Student: The target is geranylfarnesyl diphosphate synthase from Leucosceptrum canum: SDSAHSHQAKPHVRNAQFDFKAYMLEKITAVNQALDAALPVREPVKIHEAMRYSLLLGGKRICPIVCLAACHLVGGDESTAMPSAAALEMIHAMSLMHDDLPCMDNDDLRRGRPSNHVVFGEGATVLAGYALIARAFEHIATATQGVGPGKILRVIGELAQLIGAEGVVGGQVVDLRCGGEGQMAIGLEQLEYIHLHKTAASVEASAVAGAVLGGASEEEIERLRKYSRSAGLLFQVVDDILDVTKSSEELGKTAGKDLAAGKTTYPKLLGMEKSREMAEKLKREAQEQLLGFDPIKAAPLIALVDFIAYRDK

The starting minibinder is: MLPPESYIRQAIFRNYKELIKDFTDMTKEEAKKLQKIVAKIDFTPEEREELMKMLEEVIEEED

A model of the two together, with the target as the first chain:
């Protein structure tokens, strides 16, 4: 149904209104161009092709866009953040291709195409993921311009913590246990732990990296951490809702895998109506963290939360 | 494997297609602006036609 804004508009102010849809297309093009430039094909060719296959497979590119938008929000130049935005996608691609391995989630499809290991073999997939992590940190260290080394080291530390045992890895360990033999009885707190350490951690690292490179104060960084945690949880709550309401074919995933695995989801714990209420609450909480920033510069991150909340597919 | 230029064009095409499908409440004016952006990318004729068709459906839709 329509969550339509009332007819209350500000026509004389609308001449400078933010065009989110155009923004997204233009930024995703720039991010793909930066990724392509950061990872040319070279020797060893098979490994570089495996890296590029996963990196350029596609995706919503939310994390790199958050990184660029956060940098701009706090007064920085997005070009300073682009190496970190690209690195975040390299880390993301590695995470997904490794998660698809037979010893992990055992998925032969990713976004409707063969998983990396199906095309290149398991050994090459392991090596390509390792190489992507190394390339991501090399790229941040060697390509970041316009800031001093202290900020670059801060960003490297934040991203390393993201992929460490207490970050994404920690979340994946718990997530694999919940999807294994018979589903463990878990409550809302444990489900939030999993998602904070998986999806939300990536969004948080993206926002923090952009903010650091843009010159943000610690107070601004903390507000962006809170924004990111709420936005990341929101993404996951909405993803769970869509999984219930859409056919598996429309999602581009192996049909029925999440349902057959018996995974605990927000609709399973709370029911659909309370899950939708939670999504609305998370949207408000995320947008509230942006109050006090320049509203023109905040517009992309405000609109991104609306996009995440109301995406239909 | 595909040539490098083919990978990036295909990645951009897939991203545009997915984003356009995910955008809700797109106005006719917004769709026309997106057509201009699509026109700037050197897509294949088939790729461009598909994206333009998706946007034209929004422009011709009656409220």
């Amino acid at each position: 149904s329509d969550s339509a804004h009332s007819h209350q508009a500000k026509p004389h102010v609308r001449n400078a209104q933010f065009d989110f849809k155009a923004y997204m297309l233009e930024k995703i093009t720039a991010v793909n161009q930066a990724l392509d430039a950061a990872l040319p094909v070279r020797e060893p060719v098979k490994i570089h092709e495996a890296m590029r296959y996963s990196l350029l497979l596609g995706g919503k590119r939310i994390c790199p866009i958050v990184c660029l938008a956060a940098c701009h929000l706090v007064g920085g130049d997005e070009s300073t953040a682009m190496p970190s935005a690209a690195a975040l996608e390299m880390i993301h691609a590695m995470s997904l291709m490794h998660d698809d391995l037979p010893c992990m989630d055992n998925d032969d499809l990713r976004r409707g195409r063969p998983s990396n290991h199906v095309v290149f073999g398991e050994g090459a997939t392991v090596l390509a993921g390792y190489a992507l992590i190394a390339r991501a940190f090399e790229h941040i260290a060697t390509a970041t311009q316009g800031v001093g080394p202290g900020k670059i080291l801060r960003v490297i530390g934040e991203l390393a913590q993201l992929i460490g045992a207490e970050g994404v890895v920690g979340g994946q360990v718990v997530d694999l246990r919940c999807g294994g033999e018979g589903q463990m009885a878990i409550g809302l707190e444990q489900l939030e732990y999993i998602h904070l350490h998986k999806t939300a951690a990536s969004v948080e690292a993206s926002a923090v990296a952009g903010a650091v490179l843009g010159g943000a104060s610690e107070e601004e960084i903390e507000r962006l951490r809170k924004y990111s945690r709420s936005a990341g949880l929101l993404f996951q709550v909405v993803d769970d809702i869509l999984d219930v309401t859409k056919s598996s074919e429309e999602l581009g995933k192996t049909a029925g895998k999440d349902l057959a695995a018996g995974k605990t989801t927000y609709p399973k714990l709370l029911g659909m109506e309370k899950s939708r209420e939670m999504a609305e609450k998370l949207k408000r909480e995320a947008q509230e963290q942006l109050l006090g920033f320049d509203p023109i510069k905040a517009a992309p991150l405000i609109a991104l939360v609306d996009f995440i909340a109301y995406r239909d597919k | 494997m595909l040539p490098p230029e083919s990978y990036i064009r295909q990645a951009i095409f897939r991203n545009y297609k997915e984003l356009i499908k995910d955008f809700t409440d797109m106005t006719k004016e917004e769709a026309k602006k997106l057509q201009k952006i699509v026109a700037k990318i050197d897509f294949t004729p088939e790729e461009r036609e598909e994206l333009m068709k998706m946007l034209e459906e929004v422009i011709e839709e009656e409220d």

Where do they meet?

Tutor: The binder's two helices lie against a helical surface carrying the target's Lys21, Leu25, Thr29, Asn32 and Leu56, bordered by loops bearing Asp19, Lys60 and Arg111. None of these binders has been made or assayed, so structures and outcomes alike are computed. Swapped residues are always the binder's, and the partners they touch are the target's.

Student: Ile12 in helix 1 rests on Asn32, and Lys33 in helix 2 pairs with Asp19. Ile12 to Thr with Lys33 to Arg: good idea or bad?

Tutor: Good idea; predicted affinity rises, and both swaps carry forward. Arg33 keeps the salt bridge, while Thr12 hydrogen-bonds to Asn32. A hydroxyl probably suits that amide better than a hydrocarbon does.

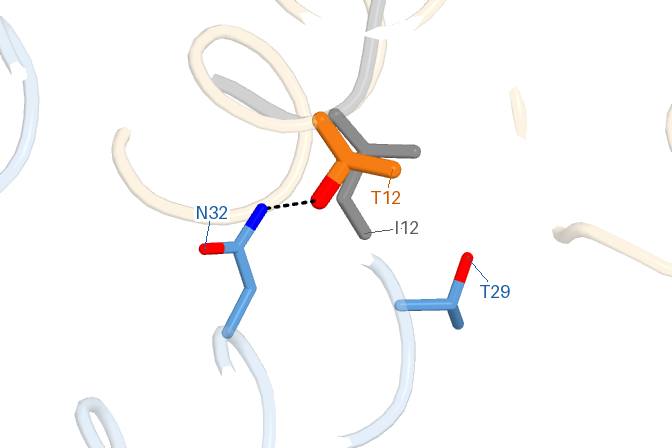
Ile12 to Thr near Thr29 and Asn32, with the old side chain gray, the new one orange and target residues blue. Here and below, any dashes link polar atoms that lie close in one sampled model; the discussion ignores those that don't recur across predictions.

Student: Quick check on Lys21 to Glu in helix 1, with Ile41 to Thr in a loop. The lysine has no lasting partner, and Ile41 grazes Thr29. Gain, loss or wash?

Tutor: A predicted gain, so both stay. Glu21 only brushes Lys313 and Thr41 still grazes Thr29, so the contacts don't explain it.

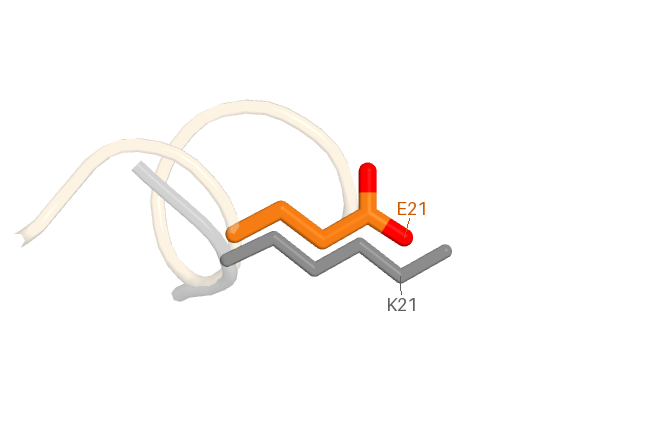
The binder's Lys21 to Glu, with no target residue near enough to draw.

Student: Thr12 bonds to Asn32. Tyr16, in helix 1, lies on Leu25 and hydrogen-bonds to its backbone and to Thr29. Should Thr12 to Ile with Tyr16 to Phe leave binding intact?

Tutor: Predicted binding changes greatly, for the worse. Both residues still pack, but their hydrogen bonds vanish with the hydroxyls, which is the likely cost.

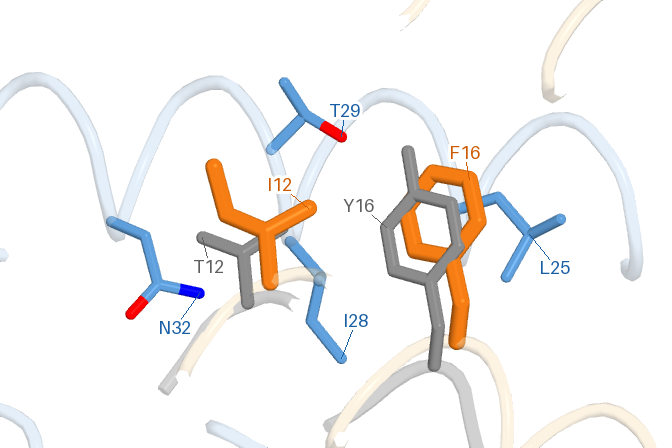
Tyr16 to Phe and Thr12 to Ile beside Leu25, Ile28, Thr29 and Asn32.

Student: Loop residue Leu2 skims Arg113, and Ile37 in helix 2 sits on Ala22 and Glu26. Are Leu2 to Gln and Ile37 to Arg a good idea?

Tutor: Bad idea; modelled binding drops. Gln2 finds no steady partner. Arg37 trades Ala22 for Leu25 and forms no salt bridge with Glu26, so its charge may go unrewarded.

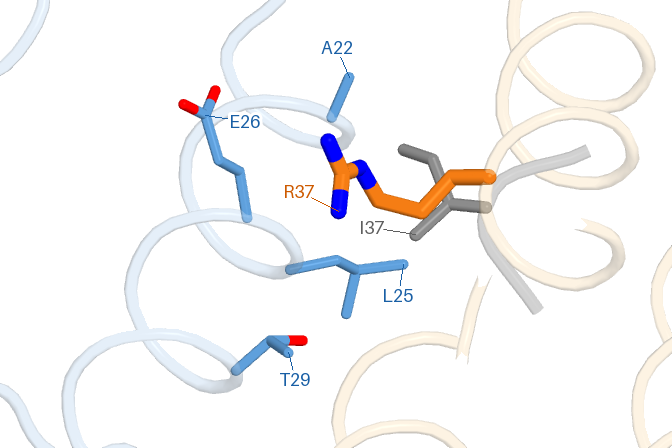
Ile37 to Arg near Ala22, Leu25, Glu26 and Thr29.

Student: Arg14 in helix 1 bonds to the Leu56 and Arg111 backbones, close to the positive charges of Arg111 and Arg113. Arg33 pairs with Asp19. Arg14 to Leu with Arg33 to Thr: gain, loss or wash?

Tutor: A predicted wash, so neither is kept. Leu14 leans on Arg113, and Thr33 hardly reaches Asp19. Relief from repulsion may offset the lost bonds.

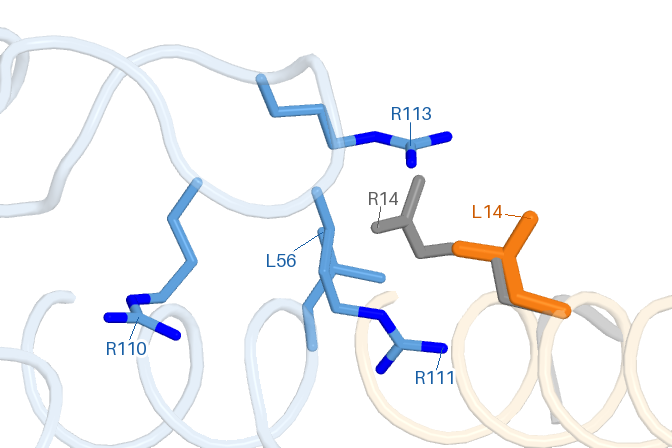
Arg14 to Leu among Leu56, Arg110, Arg111 and Arg113.

Student: Tyr16 bonds to Leu25 and Thr29, and loop residue Met26 rests on Lys21. Would Tyr16 to Phe with Met26 to Gln change binding?

Tutor: Yes, for the worse in the prediction. Phe16 again packs without hydrogen bonds, and Gln26 only grazes Lys21. The drop is smaller than when Thr12 was replaced too, hinting that both hydroxyls matter.

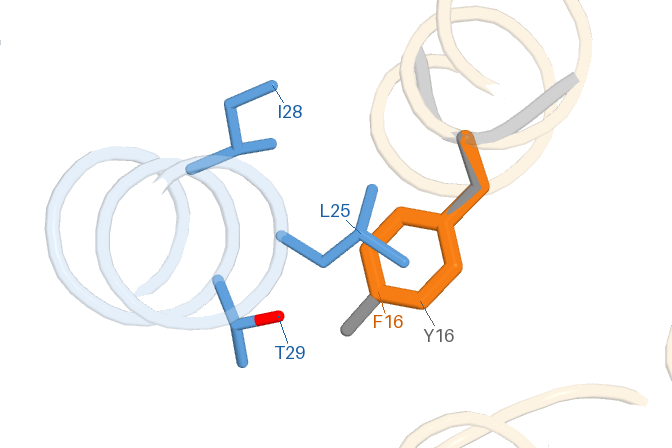
Tyr16 to Phe beside Leu25, Ile28 and Thr29.

Student: Ala11 in helix 1 sits against Leu56. Glu30 in helix 2 forms a salt bridge with Lys21, though it lies near the acidic Asp19. Ala11 to Met with Glu30 to Lys: good idea?

Tutor: Bad idea; predicted binding falls steeply, and the mutant has no reliable placement. Lys30 could repel Lys21, or Met11 could crowd its neighbors.

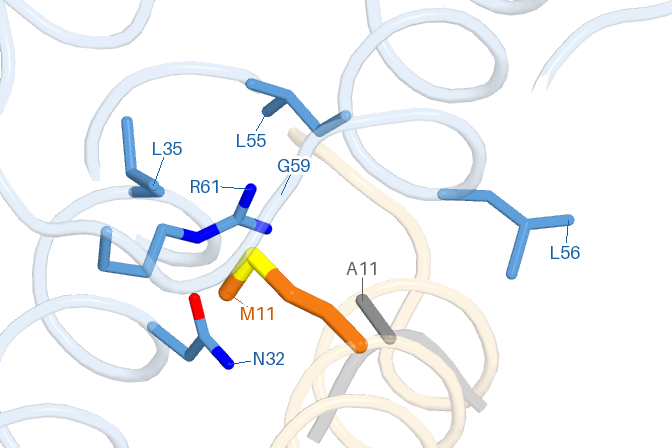
Ala11 to Met, overlaid on the earlier design's pose, near Asn32, Leu55, Leu56 and Arg61.

Student: Thr12 bonds to Asn32, while Asp22 in helix 1 pairs with Lys60 and touches Phe307. Thr12 to Ala with Asp22 to Glu: gain, loss or wash?

Tutor: A large predicted loss. Glu22 keeps both partners and reaches Lys313. Ala12, however, scarcely meets Asn32, and the binder's Asn15 loses its bond there too. I suspect that broken network.

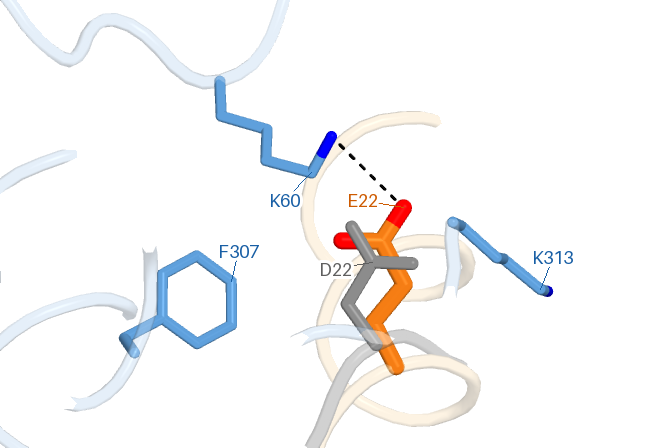
Asp22 to Glu with Lys60, Phe307 and Lys313.

Student: Glu30 pairs with Lys21, and Leu34 in helix 2 covers Lys21, Ala22 and Leu25. Does binding stay intact with Glu30 to Tyr and Leu34 to Arg?

Tutor: It is computed to be far worse, with no dependable pose. Removing the acid and adding a positive charge beside Lys21 could each contribute.

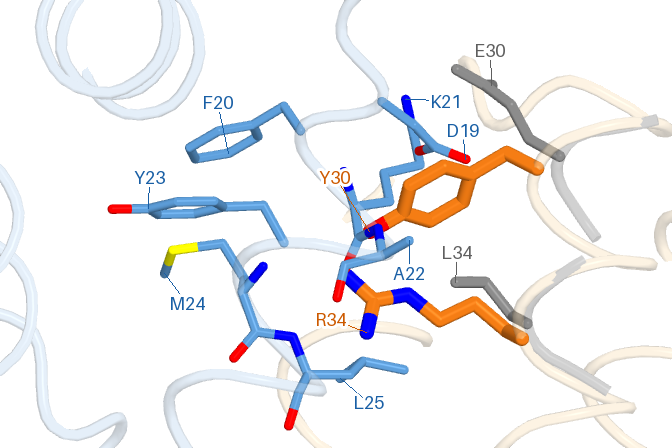
Leu34 to Arg and Glu30 to Tyr, overlaid on the earlier design's pose, near Asp19, Lys21, Ala22 and Leu25.

Student: Ser6 in helix 1 has no regular partner, and Leu34 covers Lys21, Ala22 and Leu25. Ser6 to Glu with Leu34 to Ala: good idea or bad?

Tutor: Good idea; expected affinity rises, and this becomes the best design so far. Glu6 has no partner either, and Ala34 just brushes Leu25. Elsewhere, the binder's Glu5, Gln10 and Phe23 gain packing on Val41, Leu56 and Phe20, respectively. Perhaps less bulk lets the binder settle differently, though either swap could be responsible.

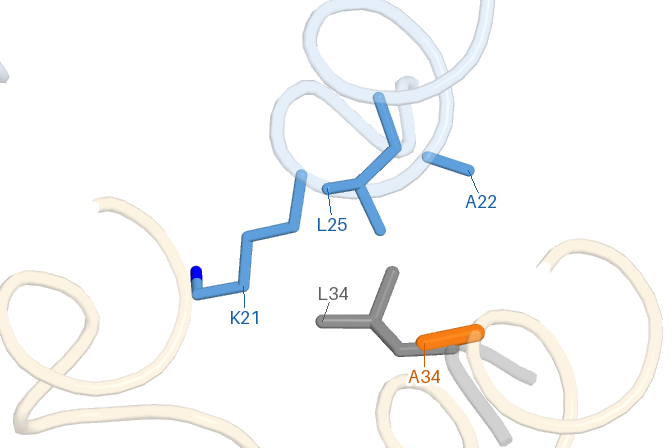
Leu34 to Ala facing Lys21, Ala22 and Leu25.

Student: Ile8 in helix 1 nestles against Asn32, Asp36 and Leu55, and Glu30 still pairs with Lys21. Ile8 to Met with Glu30 to Phe: gain, loss or wash?

Tutor: A heavy predicted loss, again without a trustworthy pose. Replacing Glu30 keeps coinciding with this, which suggests its salt bridge helps anchor helix 2.

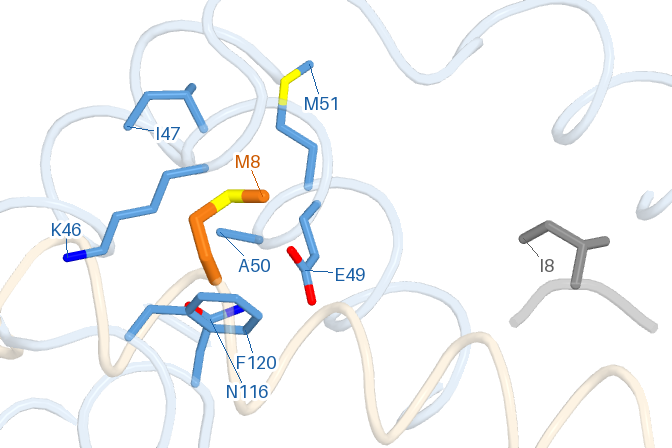
Ile8 to Met, overlaid on the earlier design's pose, with Ile47, Glu49, Met51 and Phe120.

Student: Glu5 in helix 1 touches Val41 and makes a backbone hydrogen bond with Arg52. Ile8 meets Asn32, Asp36 and Leu55. Should Glu5 to Asp with Ile8 to Val change binding?

Tutor: Yes, modelled binding weakens. Asp5 loses its contacts, Val8 misses Leu55, and the binder's Pro4 and Gln10 lose packing. The shorter side chains probably lack the reach.

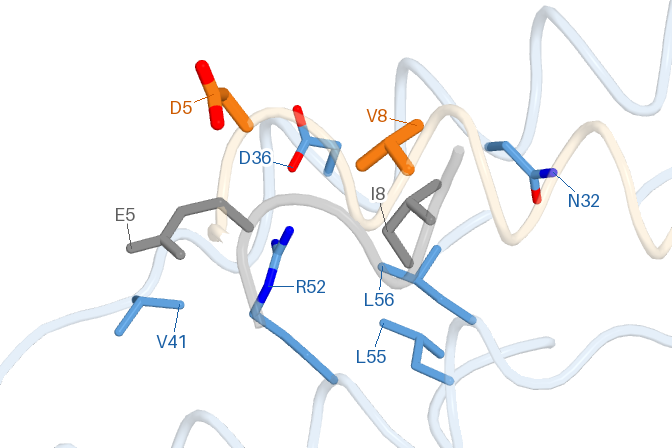
Ile8 to Val and Glu5 to Asp near Asp36, Val41, Arg52 and Leu55.

Student: From those same starting contacts, are Glu5 to Gln and Ile8 to Met a good or bad idea?

Tutor: Neither, really. Predicted binding holds steady, and the best design so far stands. Gln5 keeps Val41, and Met8 meets Asp36, Arg52 and Leu55, so length seems to count. Tolerance of Met8 also points to Phe30 as the earlier problem.

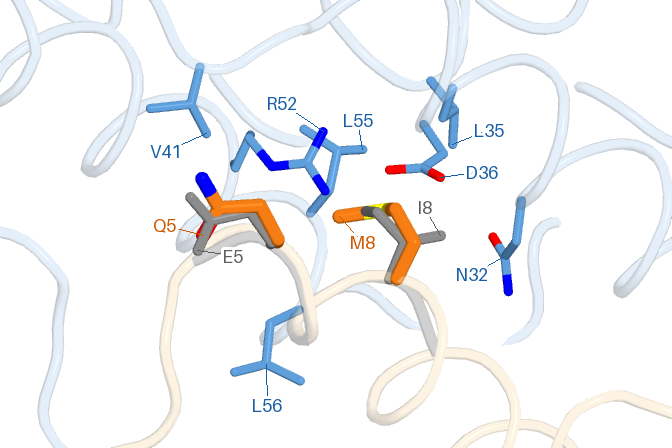
Ile8 to Met and Glu5 to Gln near Asp36, Val41, Arg52 and Leu55.

Student: Arg14 bonds to the Leu56 and Arg111 backbones, and Arg33 pairs with Asp19. Arg14 to Ile with Arg33 to Ala: gain, loss or wash?

Tutor: A computed wash, so the arginines stay. Both replacements make only glancing contact. Apparently neither arginine is essential, although opposing effects could cancel.

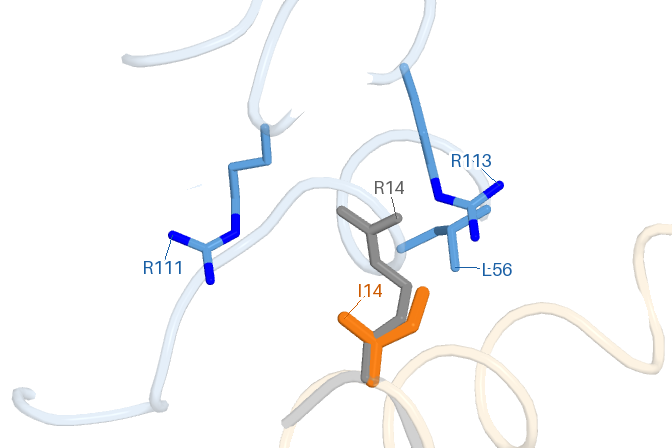
Arg14 to Ile beside Leu56, Arg111 and Arg113.

Student: Gln10 in helix 1 rests on Leu56, and Met26 on Lys21. Would Gln10 to Trp with Met26 to Trp leave binding intact?

Tutor: Intact, by prediction, and neither is adopted. Both rings keep those partners. Trp10 also reaches Arg113, but the binder's Arg14 loses its packing there and its bond to Leu56, so this may simply be a trade.

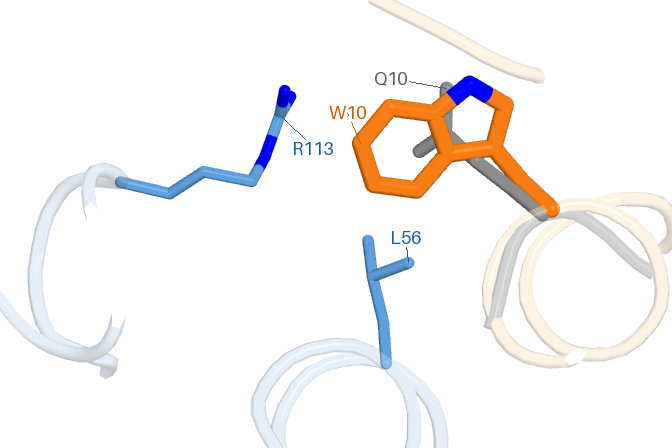
Gln10 to Trp with Leu56 and Arg113.

Student: Ala11 touches Leu56, and Tyr16 bonds to Leu25 and Thr29. Ala11 to Thr with Tyr16 to Glu: good idea?

Tutor: Bad idea; predicted binding drops sharply. Thr11 adds a bond to Leu55's backbone. Glu16 still bonds to Thr29 and touches Leu25, but loses the backbone bond. A charge beside that leucine may be costly, as may branching at position 11.

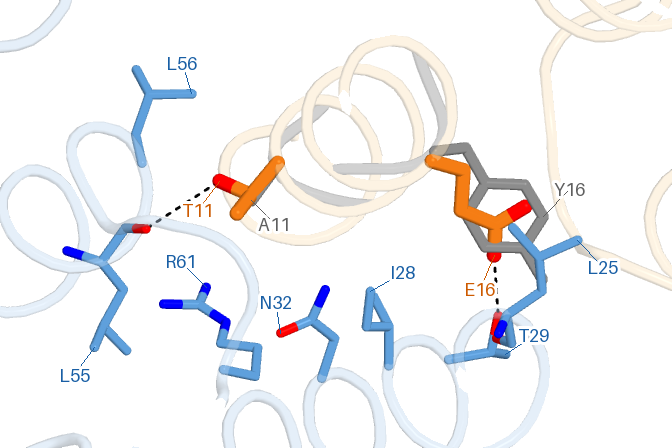
Tyr16 to Glu and Ala11 to Thr near Leu25, Thr29, Leu55 and Leu56.

Student: Ile8 meets Asn32, Asp36 and Leu55, and Ala11 meets Leu56. Ile8 to Leu with Ala11 to Asn: gain, loss or wash?

Tutor: A predicted wash, so neither is kept. Leu8 exchanges Leu55 for Gln33, and Asn11 bonds to the Leu56 and Gly58 backbones. The binder's Glu5 and Gln10 lose their contacts, possibly cancelling that benefit.

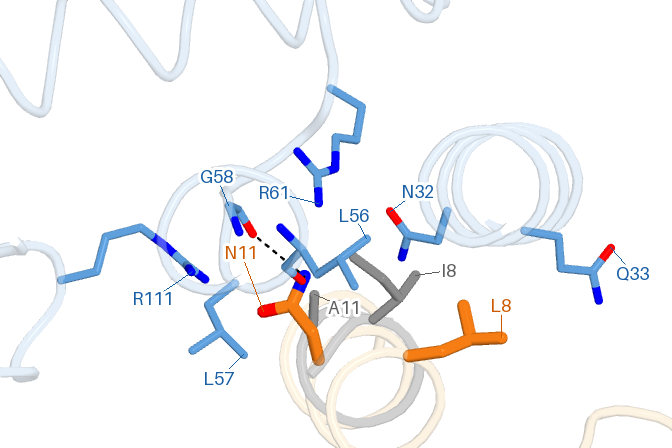
Ala11 to Asn and Ile8 to Leu near Asn32, Gln33, Leu56 and Gly58.

Student: Which design comes out best overall?

Tutor: The one carrying Glu6, Thr12, Glu21, Arg33, Ala34 and Thr41. It is predicted to bind far better than the start, with a confidently modelled interface: MLPPEEYIRQATFRNYKELIEDFTDMTKEEAKRAQKIVAKTDFTPEEREELMKMLEEVIEEED

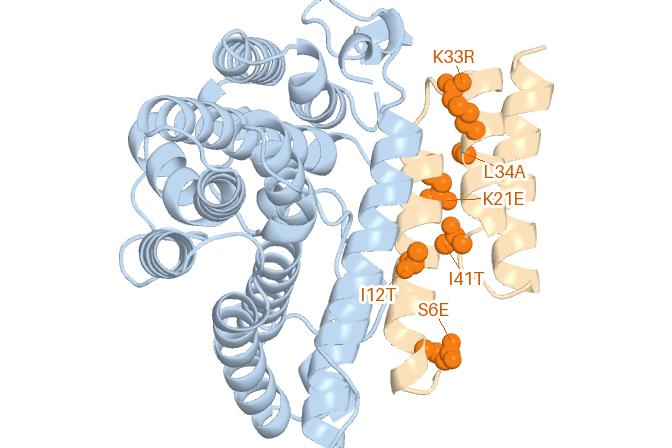
The final complex, with the target pale blue, the binder pale orange and the changed side chains as orange spheres.

Student: So what does this target want from a binder?

Tutor: Bearing in mind that the swaps came in pairs, the predictions favor hydrogen bonding along helix 1: Thr12 and Asn15 to the target's Asn32, and Tyr16 to its Thr29 and Leu25 backbone. They favor acids facing the target's lysines, especially Glu30 at Lys21, and the best design keeps Asp22 at Lys60. Binder position 8 suits a hydrophobic side chain larger than valine, position 5 suits glutamate or glutamine, and alanine suffices at 11 and 34. Positions 10, 14 and 33 look flexible. Avoid stripping the hydroxyls from 12 and 16, charging 16, shortening 5 and 8 together, or replacing Glu30 with a basic or aromatic residue.